The target is a lipocalin-like protein from Chitinophagaceae.

Target sequence: MKRWLLFTTLIIFLSSCTKGVIDVTPRSVSGTWVVADASRSDGFGWQYFRSGLENGVFDFYRDGSAEYDDGYNLMRGSWRIVTVIGGYYDQYGNYYDRSHDVWEVNVYDRSTRASVDMYFDDIAVYSNRIVATNYDGRFINRYTFRRL

Starting nanobody binder, numbered sequentially along the chain: QVQLVESGGGSVQAGGSLRLSCAASGSTSSIISMGWFRQAPGKEREGVAALRLDDGYTYYADSVKGRFTVSLDNAKNTVYLQMNSLKPEDTALYYCAAYAFVRDRSGRPYPKMYWGQGTQVTVSA

A model of the two together, with the target as the first chain:
């Protein structure tokens, strides 16, 4: 199957106004999650890609601690939600003068030296799904987490 | 901080060809992809064709695939749209667009789309 979508079939990030979006809180984000899929865009189309995280399980604890276990690494660290005051830029470069939530995840396995360090510029939380977006200077990366 | 200048629009009979050019200037090293949108009267702006600069990957709308070709002259920071077998339905204002990442005051990257002023393409029956 082709990994690139055409202009007319863009997978649109739904963080702005979708039914079922809930508040971004430690309670709504905590729990056990897997990365169901990842996609990225260069402004003209979306492509699915293998993030490398799809075979492991994230645990986010209410105290801000985090784990990621892929069967080879047991990474430990932290996660946090930060509310950014004063606005943000969306995936199209539009500025919104309102606060928004940023999600950071940092985990590391001391014995294997493997790490996962993620900074999500935007998130939308649903009861069983998180859609999180990262800007890395080349792509807009979109991760779909599914609750276990 | 990116400026786009289109050229090459005009009028042509159905079945004819035109070649659009879009020259980028300014902070061009921030550009990831360049391409073309079009807007006909009473219609929404739609993507036509685009090219990713680092690996040459291309996108085409279904309505133009096989007839239009997007290409890059990297040395001149110029993208081209070769339009063959033109139809009256291709009549529109054609915009060059450049998709870039810029950094805010804190150094965080964010996406930004730059637009040209547009060049008219008119295809008569």

Every structure and outcome here is a computed prediction, with no binding measurements behind it.

The first candidate is Y110L+P111V, in the binder's CDR3. Y110 rests against target Y89, while P111 contacts target Q91, Y135 and I140 and forms a backbone hydrogen bond with target G93. Built from the starting design, this variant is predicted to be a much weaker binder. It cannot be placed reliably on the target. Losing the aromatic ring or the proline's rigidity could be responsible, but the effects cannot be separated.

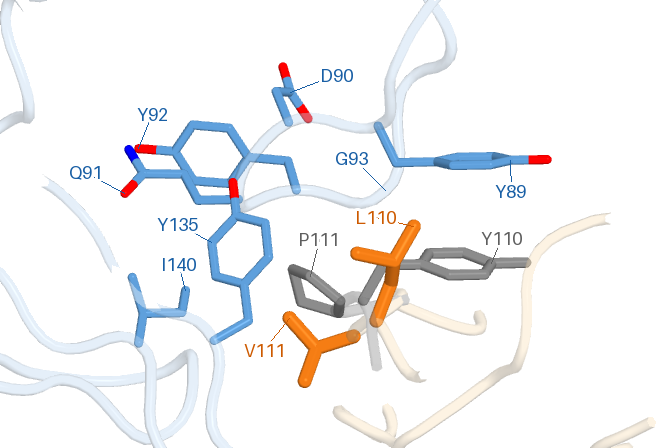
Y110L+P111V laid onto the earlier pose near target Y89, Q91 and Y135, with old side chains gray, new ones orange and target residues blue. Here and below, any dashes link polar atoms that lie close in one sampled model; the text counts only contacts that most of the models share.

R108I replaces a CDR3 arginine that lies against target Y119 and forms a salt bridge with target D121. The mutation is a predicted loss for binding. Isoleucine makes no lasting contact, probably because it has neither the reach nor the charge to engage the aspartate.

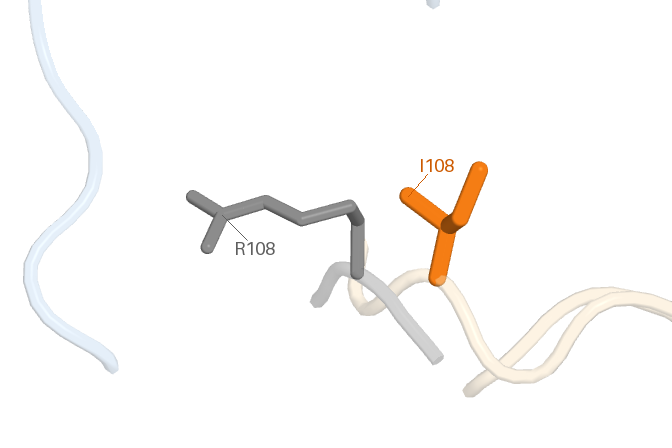
R108I, with the old binder laid onto the new pose and no target residue close enough to draw.

F101E puts an acid in place of a CDR3 ring that sits against target Y135, G137, R138 and F139. For this variant, predicted binding deteriorates sharply. Glutamate makes only a hydrogen bond to target Y135, and the pose shifts, rearranging contacts at binder R52, Y59, Y110 and P111. A polar contact appears to be poor compensation for the ring's broad surface.

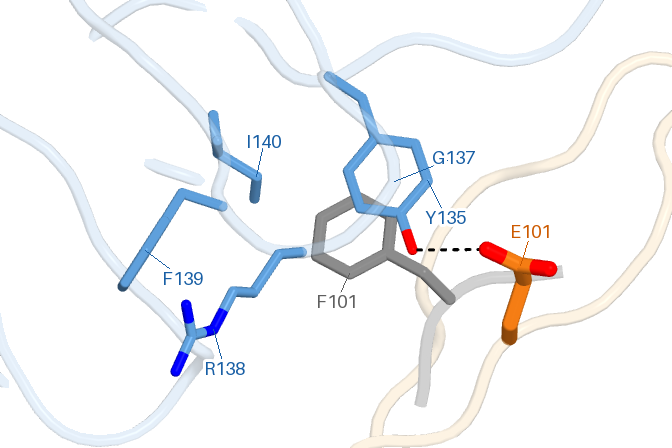
F101E beside target Y135, G137, R138 and F139.

F101L exchanges the same ring, with the same target neighbors, for an aliphatic side chain. It greatly weakens predicted affinity, and no dependable binding arrangement emerges. Taken with the glutamate result, this suggests that hydrophobicity is not enough and that the site needs the size and flat face of phenylalanine.

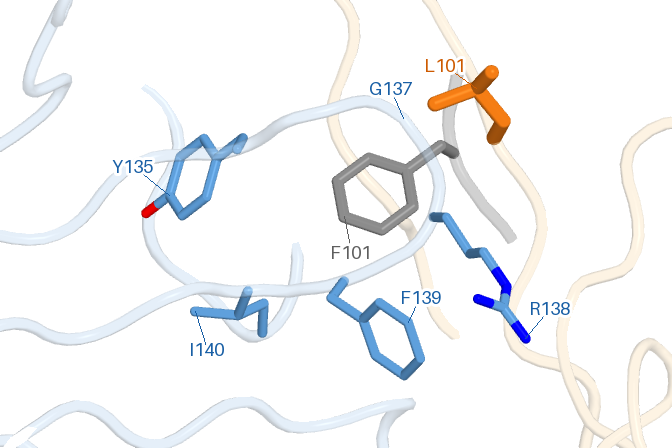
F101L laid onto the earlier pose near target Y135, G137, R138 and F139.

I32V+D54E alters two binder residues that meet target R138: I32 in CDR1 through side-chain contact, and D54 in CDR2 through a salt bridge. In the model, binding improves, and this candidate becomes the working design. V32 only grazes the target, while E54 keeps the salt bridge. Binder R52 is no longer close to the like charge of target R138, although binder S33 loses a hydrogen bond to target D42 and binder Y99 leaves target F44. Reduced repulsion or a better-placed carboxylate may explain the gain, but neither mutation can be credited alone.

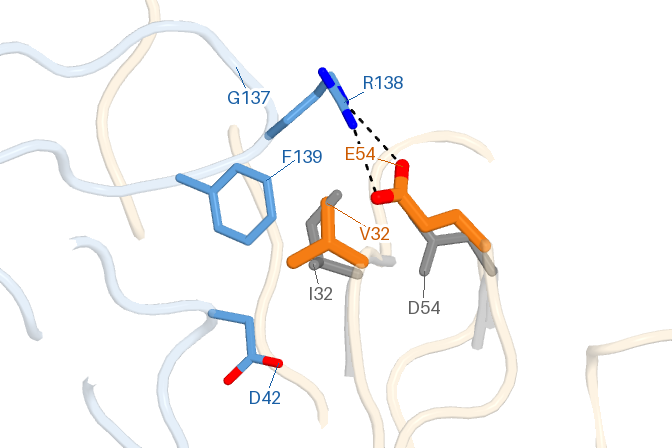
I32V+D54E beside target D42, G137, R138 and F139.

Y99S removes a CDR3 ring that, in the working design, contacts target D42 and G43 and hydrogen-bonds to the backbone of target Q91. When introduced, it severely impairs predicted binding. The model finds no trustworthy pose, plausibly because serine leaves empty the space that the ring fills.

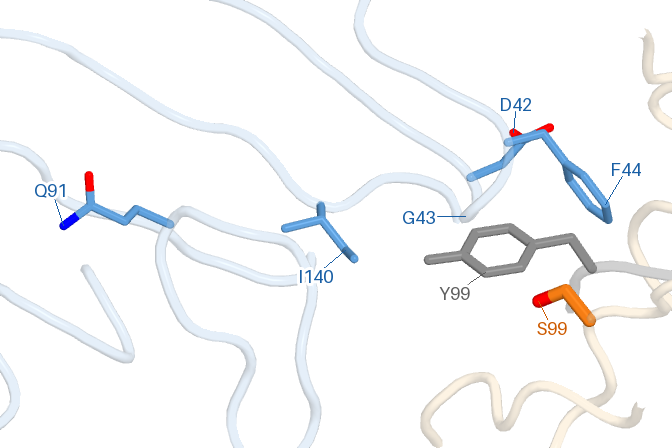
Y99S near target D42, G43, F44, Q91 and I140.

S33T adds a methyl group to a CDR1 serine that touches target D42 and F44 and hydrogen-bonds to the D42 backbone. The variant is expected to be a weaker binder than the working design. Yet threonine keeps these interactions and adds a hydrogen bond to target D42, and binder Y99 regains target F44. The contacts do not explain the loss.

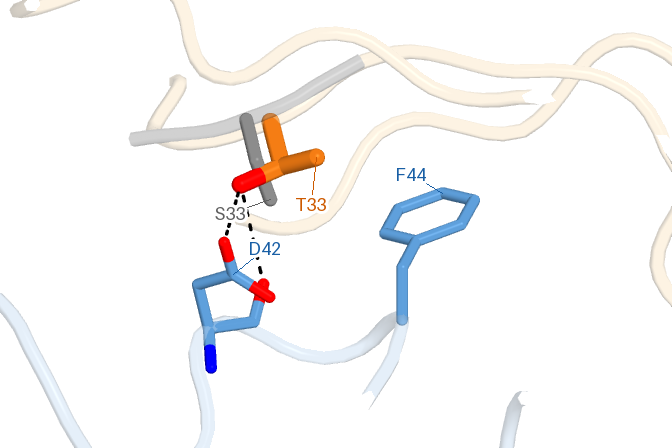
S33T beside target D42 and F44.

S33L+F101Y enlarges both that serine, next to target D42 and F44, and the CDR3 ring that covers target Y135 and G137 to F139. Together they are a large predicted loss for binding. No credible complex is obtained. Leucine lacks serine's hydroxyl and may crowd the site, while tyrosine's hydroxyl may fit poorly, so either could be at fault.

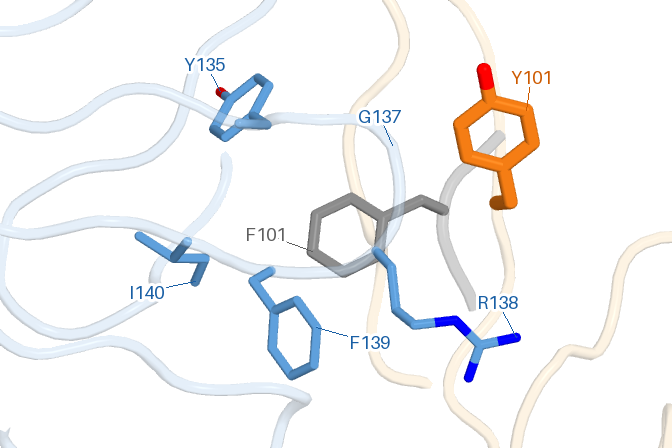
The F101Y mutation near target Y135, G137, R138 and F139.

G35R places a long, charged side chain at a CDR1 position where glycine only brushes target F44. Binding is predicted to deteriorate badly, and the binder's placement becomes uncertain. Glycine probably leaves room for the target's ring, room that arginine would occupy.

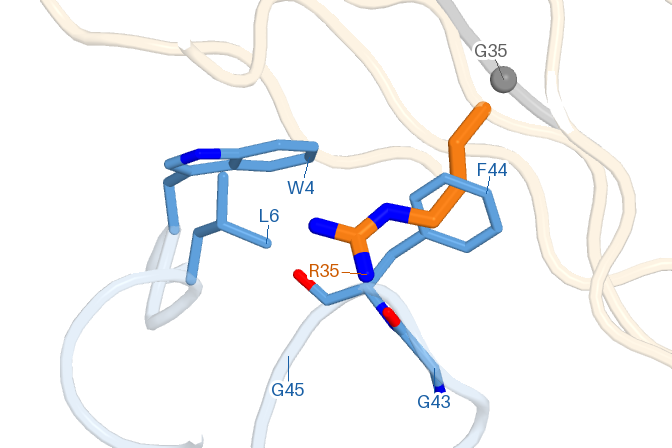
G35R laid onto the earlier pose near target W4, G43, F44 and G45.

P111F substitutes an aromatic side chain for the CDR3 proline that contacts target Q91, Y135 and I140 and makes the backbone hydrogen bond to target G93. Computed affinity falls steeply, with no convincing pose. Both candidates lacking this proline fare similarly, suggesting that its compact ring fits the site and holds the loop in shape.

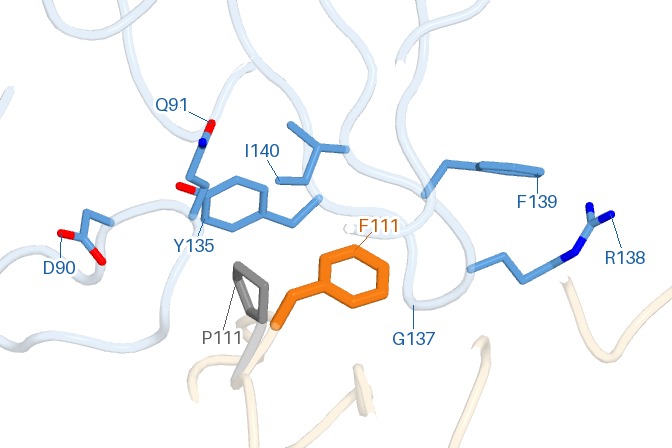
P111F laid onto the earlier pose near target Q91, Y135 and I140.

E54R reverses the charge of the CDR2 residue that forms a salt bridge with target R138. Modelled binding worsens greatly, and the complex has no well-defined arrangement. The likely cause is that an attraction becomes a repulsion between arginines.

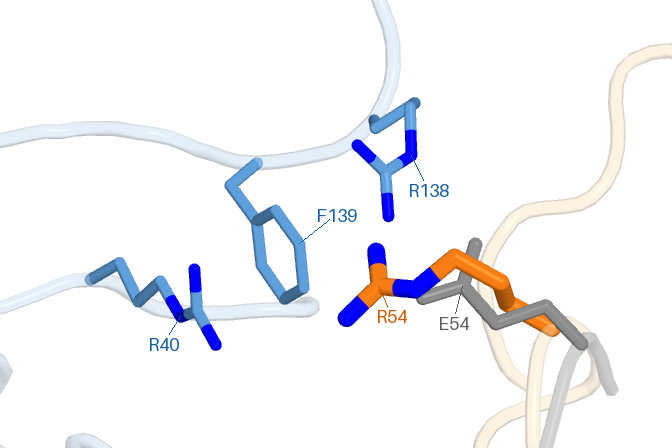
E54R laid onto the earlier pose near target R40, R138 and F139.

Y59A truncates a CDR2 tyrosine that lies across target W4, D42, F44 and G45 and hydrogen-bonds to D42. This mutation impairs predicted binding. Alanine reaches only target W4, and binder R52 also loses its close fit against target D42. The tyrosine seems to supply contact surface while helping to position the target's loop.

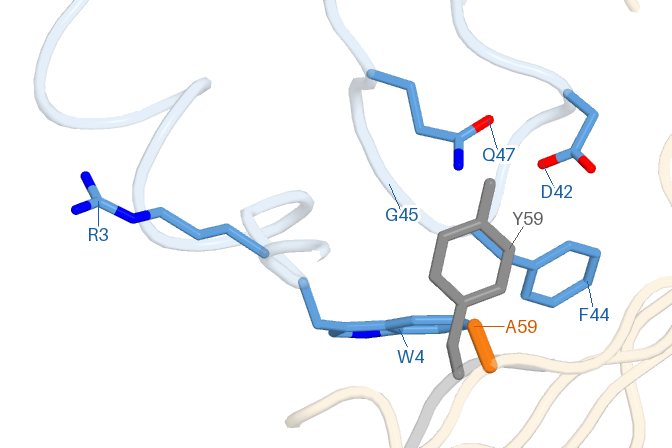
Y59A near target W4, D42, F44 and G45.

R52K+M113Y changes two loops. In CDR2, R52 forms a salt bridge with target D42 and contacts target F139; in CDR3, M113 lightly touches target G43, F44 and Y92. The variant is predicted to bind far more weakly than the working design. K52 loses the salt bridge and sits near the positive charge of target R138, and binder Y59 loses target F44. Y113 settles against target G43 and Y92 and hydrogen-bonds to the G43 backbone. The lost ion pair is a plausible cause, although the bulkier tyrosine may contribute.

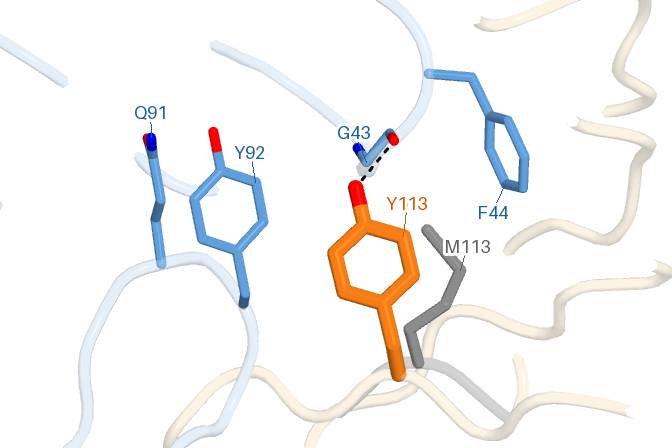
The M113Y mutation beside target G43, F44, Q91 and Y92.

Y99F removes only the hydroxyl from the CDR3 tyrosine that contacts target D42 and G43 and hydrogen-bonds to the backbone of target Q91. It is a predicted gain for binding and is carried into the working design. Phenylalanine gives up the hydrogen bond, keeps the other contacts and adds target I140. Read alongside Y99S, this suggests that the ring matters most and fits better beside the nonpolar isoleucine without a hydroxyl.

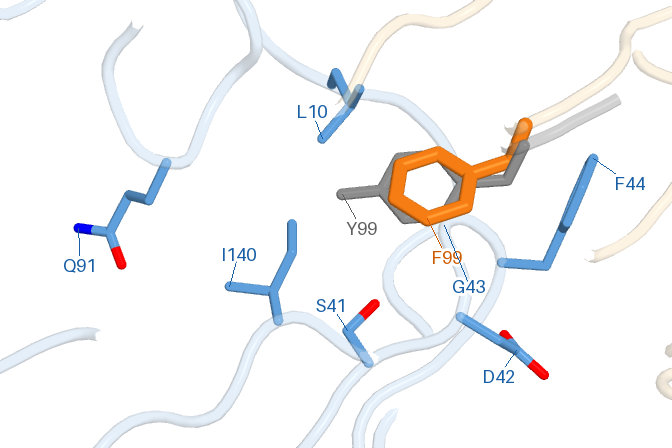
Y99F beside target D42, G43, Q91 and I140.

M34L+L53I makes conservative changes at M34 in CDR1, which just reaches target F44, and L53 in CDR2, which has no consistent target contact. Predicted binding stays about the same, and the mutations are not kept. Both residues remain peripheral, which probably explains the result, although binder V32 now rests against target R138.

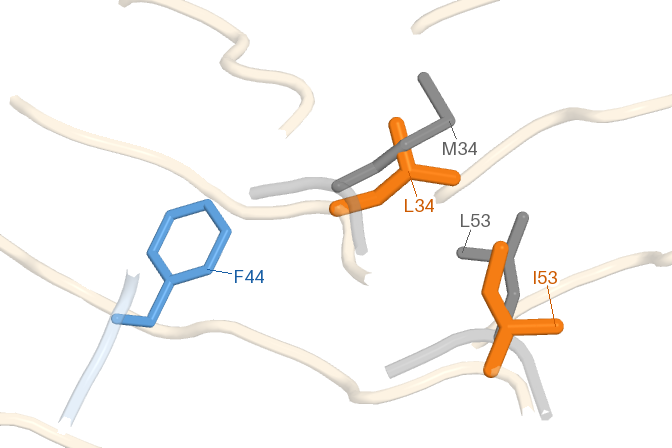
M34L+L53I with target F44.

S106R lengthens a CDR3 residue that has no persistent contact with the target. It leaves predicted affinity essentially as it is, so the working design stands. Arginine reaches target V84, while binder Y57 loses contact with target W4. These changes may offset each other, or both may matter little.

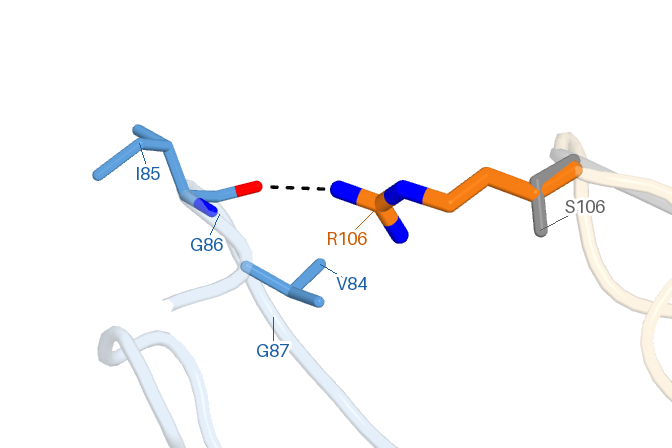
S106R near target V84, I85, G86 and G87.

The best design overall carries I32V+D54E+Y99F. It is predicted to bind better than the starting nanobody, with a confidently modelled interface.

Final sequence: QVQLVESGGGSVQAGGSLRLSCAASGSTSSIVSMGWFRQAPGKEREGVAALRLEDGYTYYADSVKGRFTVSLDNAKNTVYLQMNSLKPEDTALYYCAAFAFVRDRSGRPYPKMYWGQGTQVTVSA

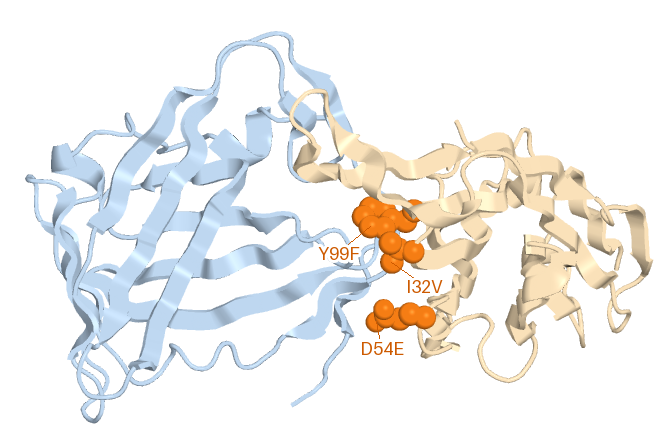
The whole final complex, with the target pale blue, the binder pale orange and side chains that differ from the start as orange spheres.

The predictions favor a binder that grips two target segments, D42 to G45 and Y135 to I140, with aromatic rings. Binder position 101 prefers phenylalanine to leucine or glutamate, position 99 prefers phenylalanine to tyrosine and especially serine, and Y59 contributes both a ring and a hydrogen bond. Binder P111 is best retained, and keeping Y110 against target Y89 is prudent, although it is never varied alone.

They also favor complementary charges: an acid at binder position 54 facing target R138, arginine at 108 facing target D121 and, on less direct evidence, arginine at 52 facing target D42. Near target F44, the binder does best with the small residues S33 and G35. Binder positions 34, 53 and 106 tolerate the substitutions tried, without benefit. The changes to avoid are removing the central rings, crowding target F44, replacing the proline and setting a positive charge opposite target R138.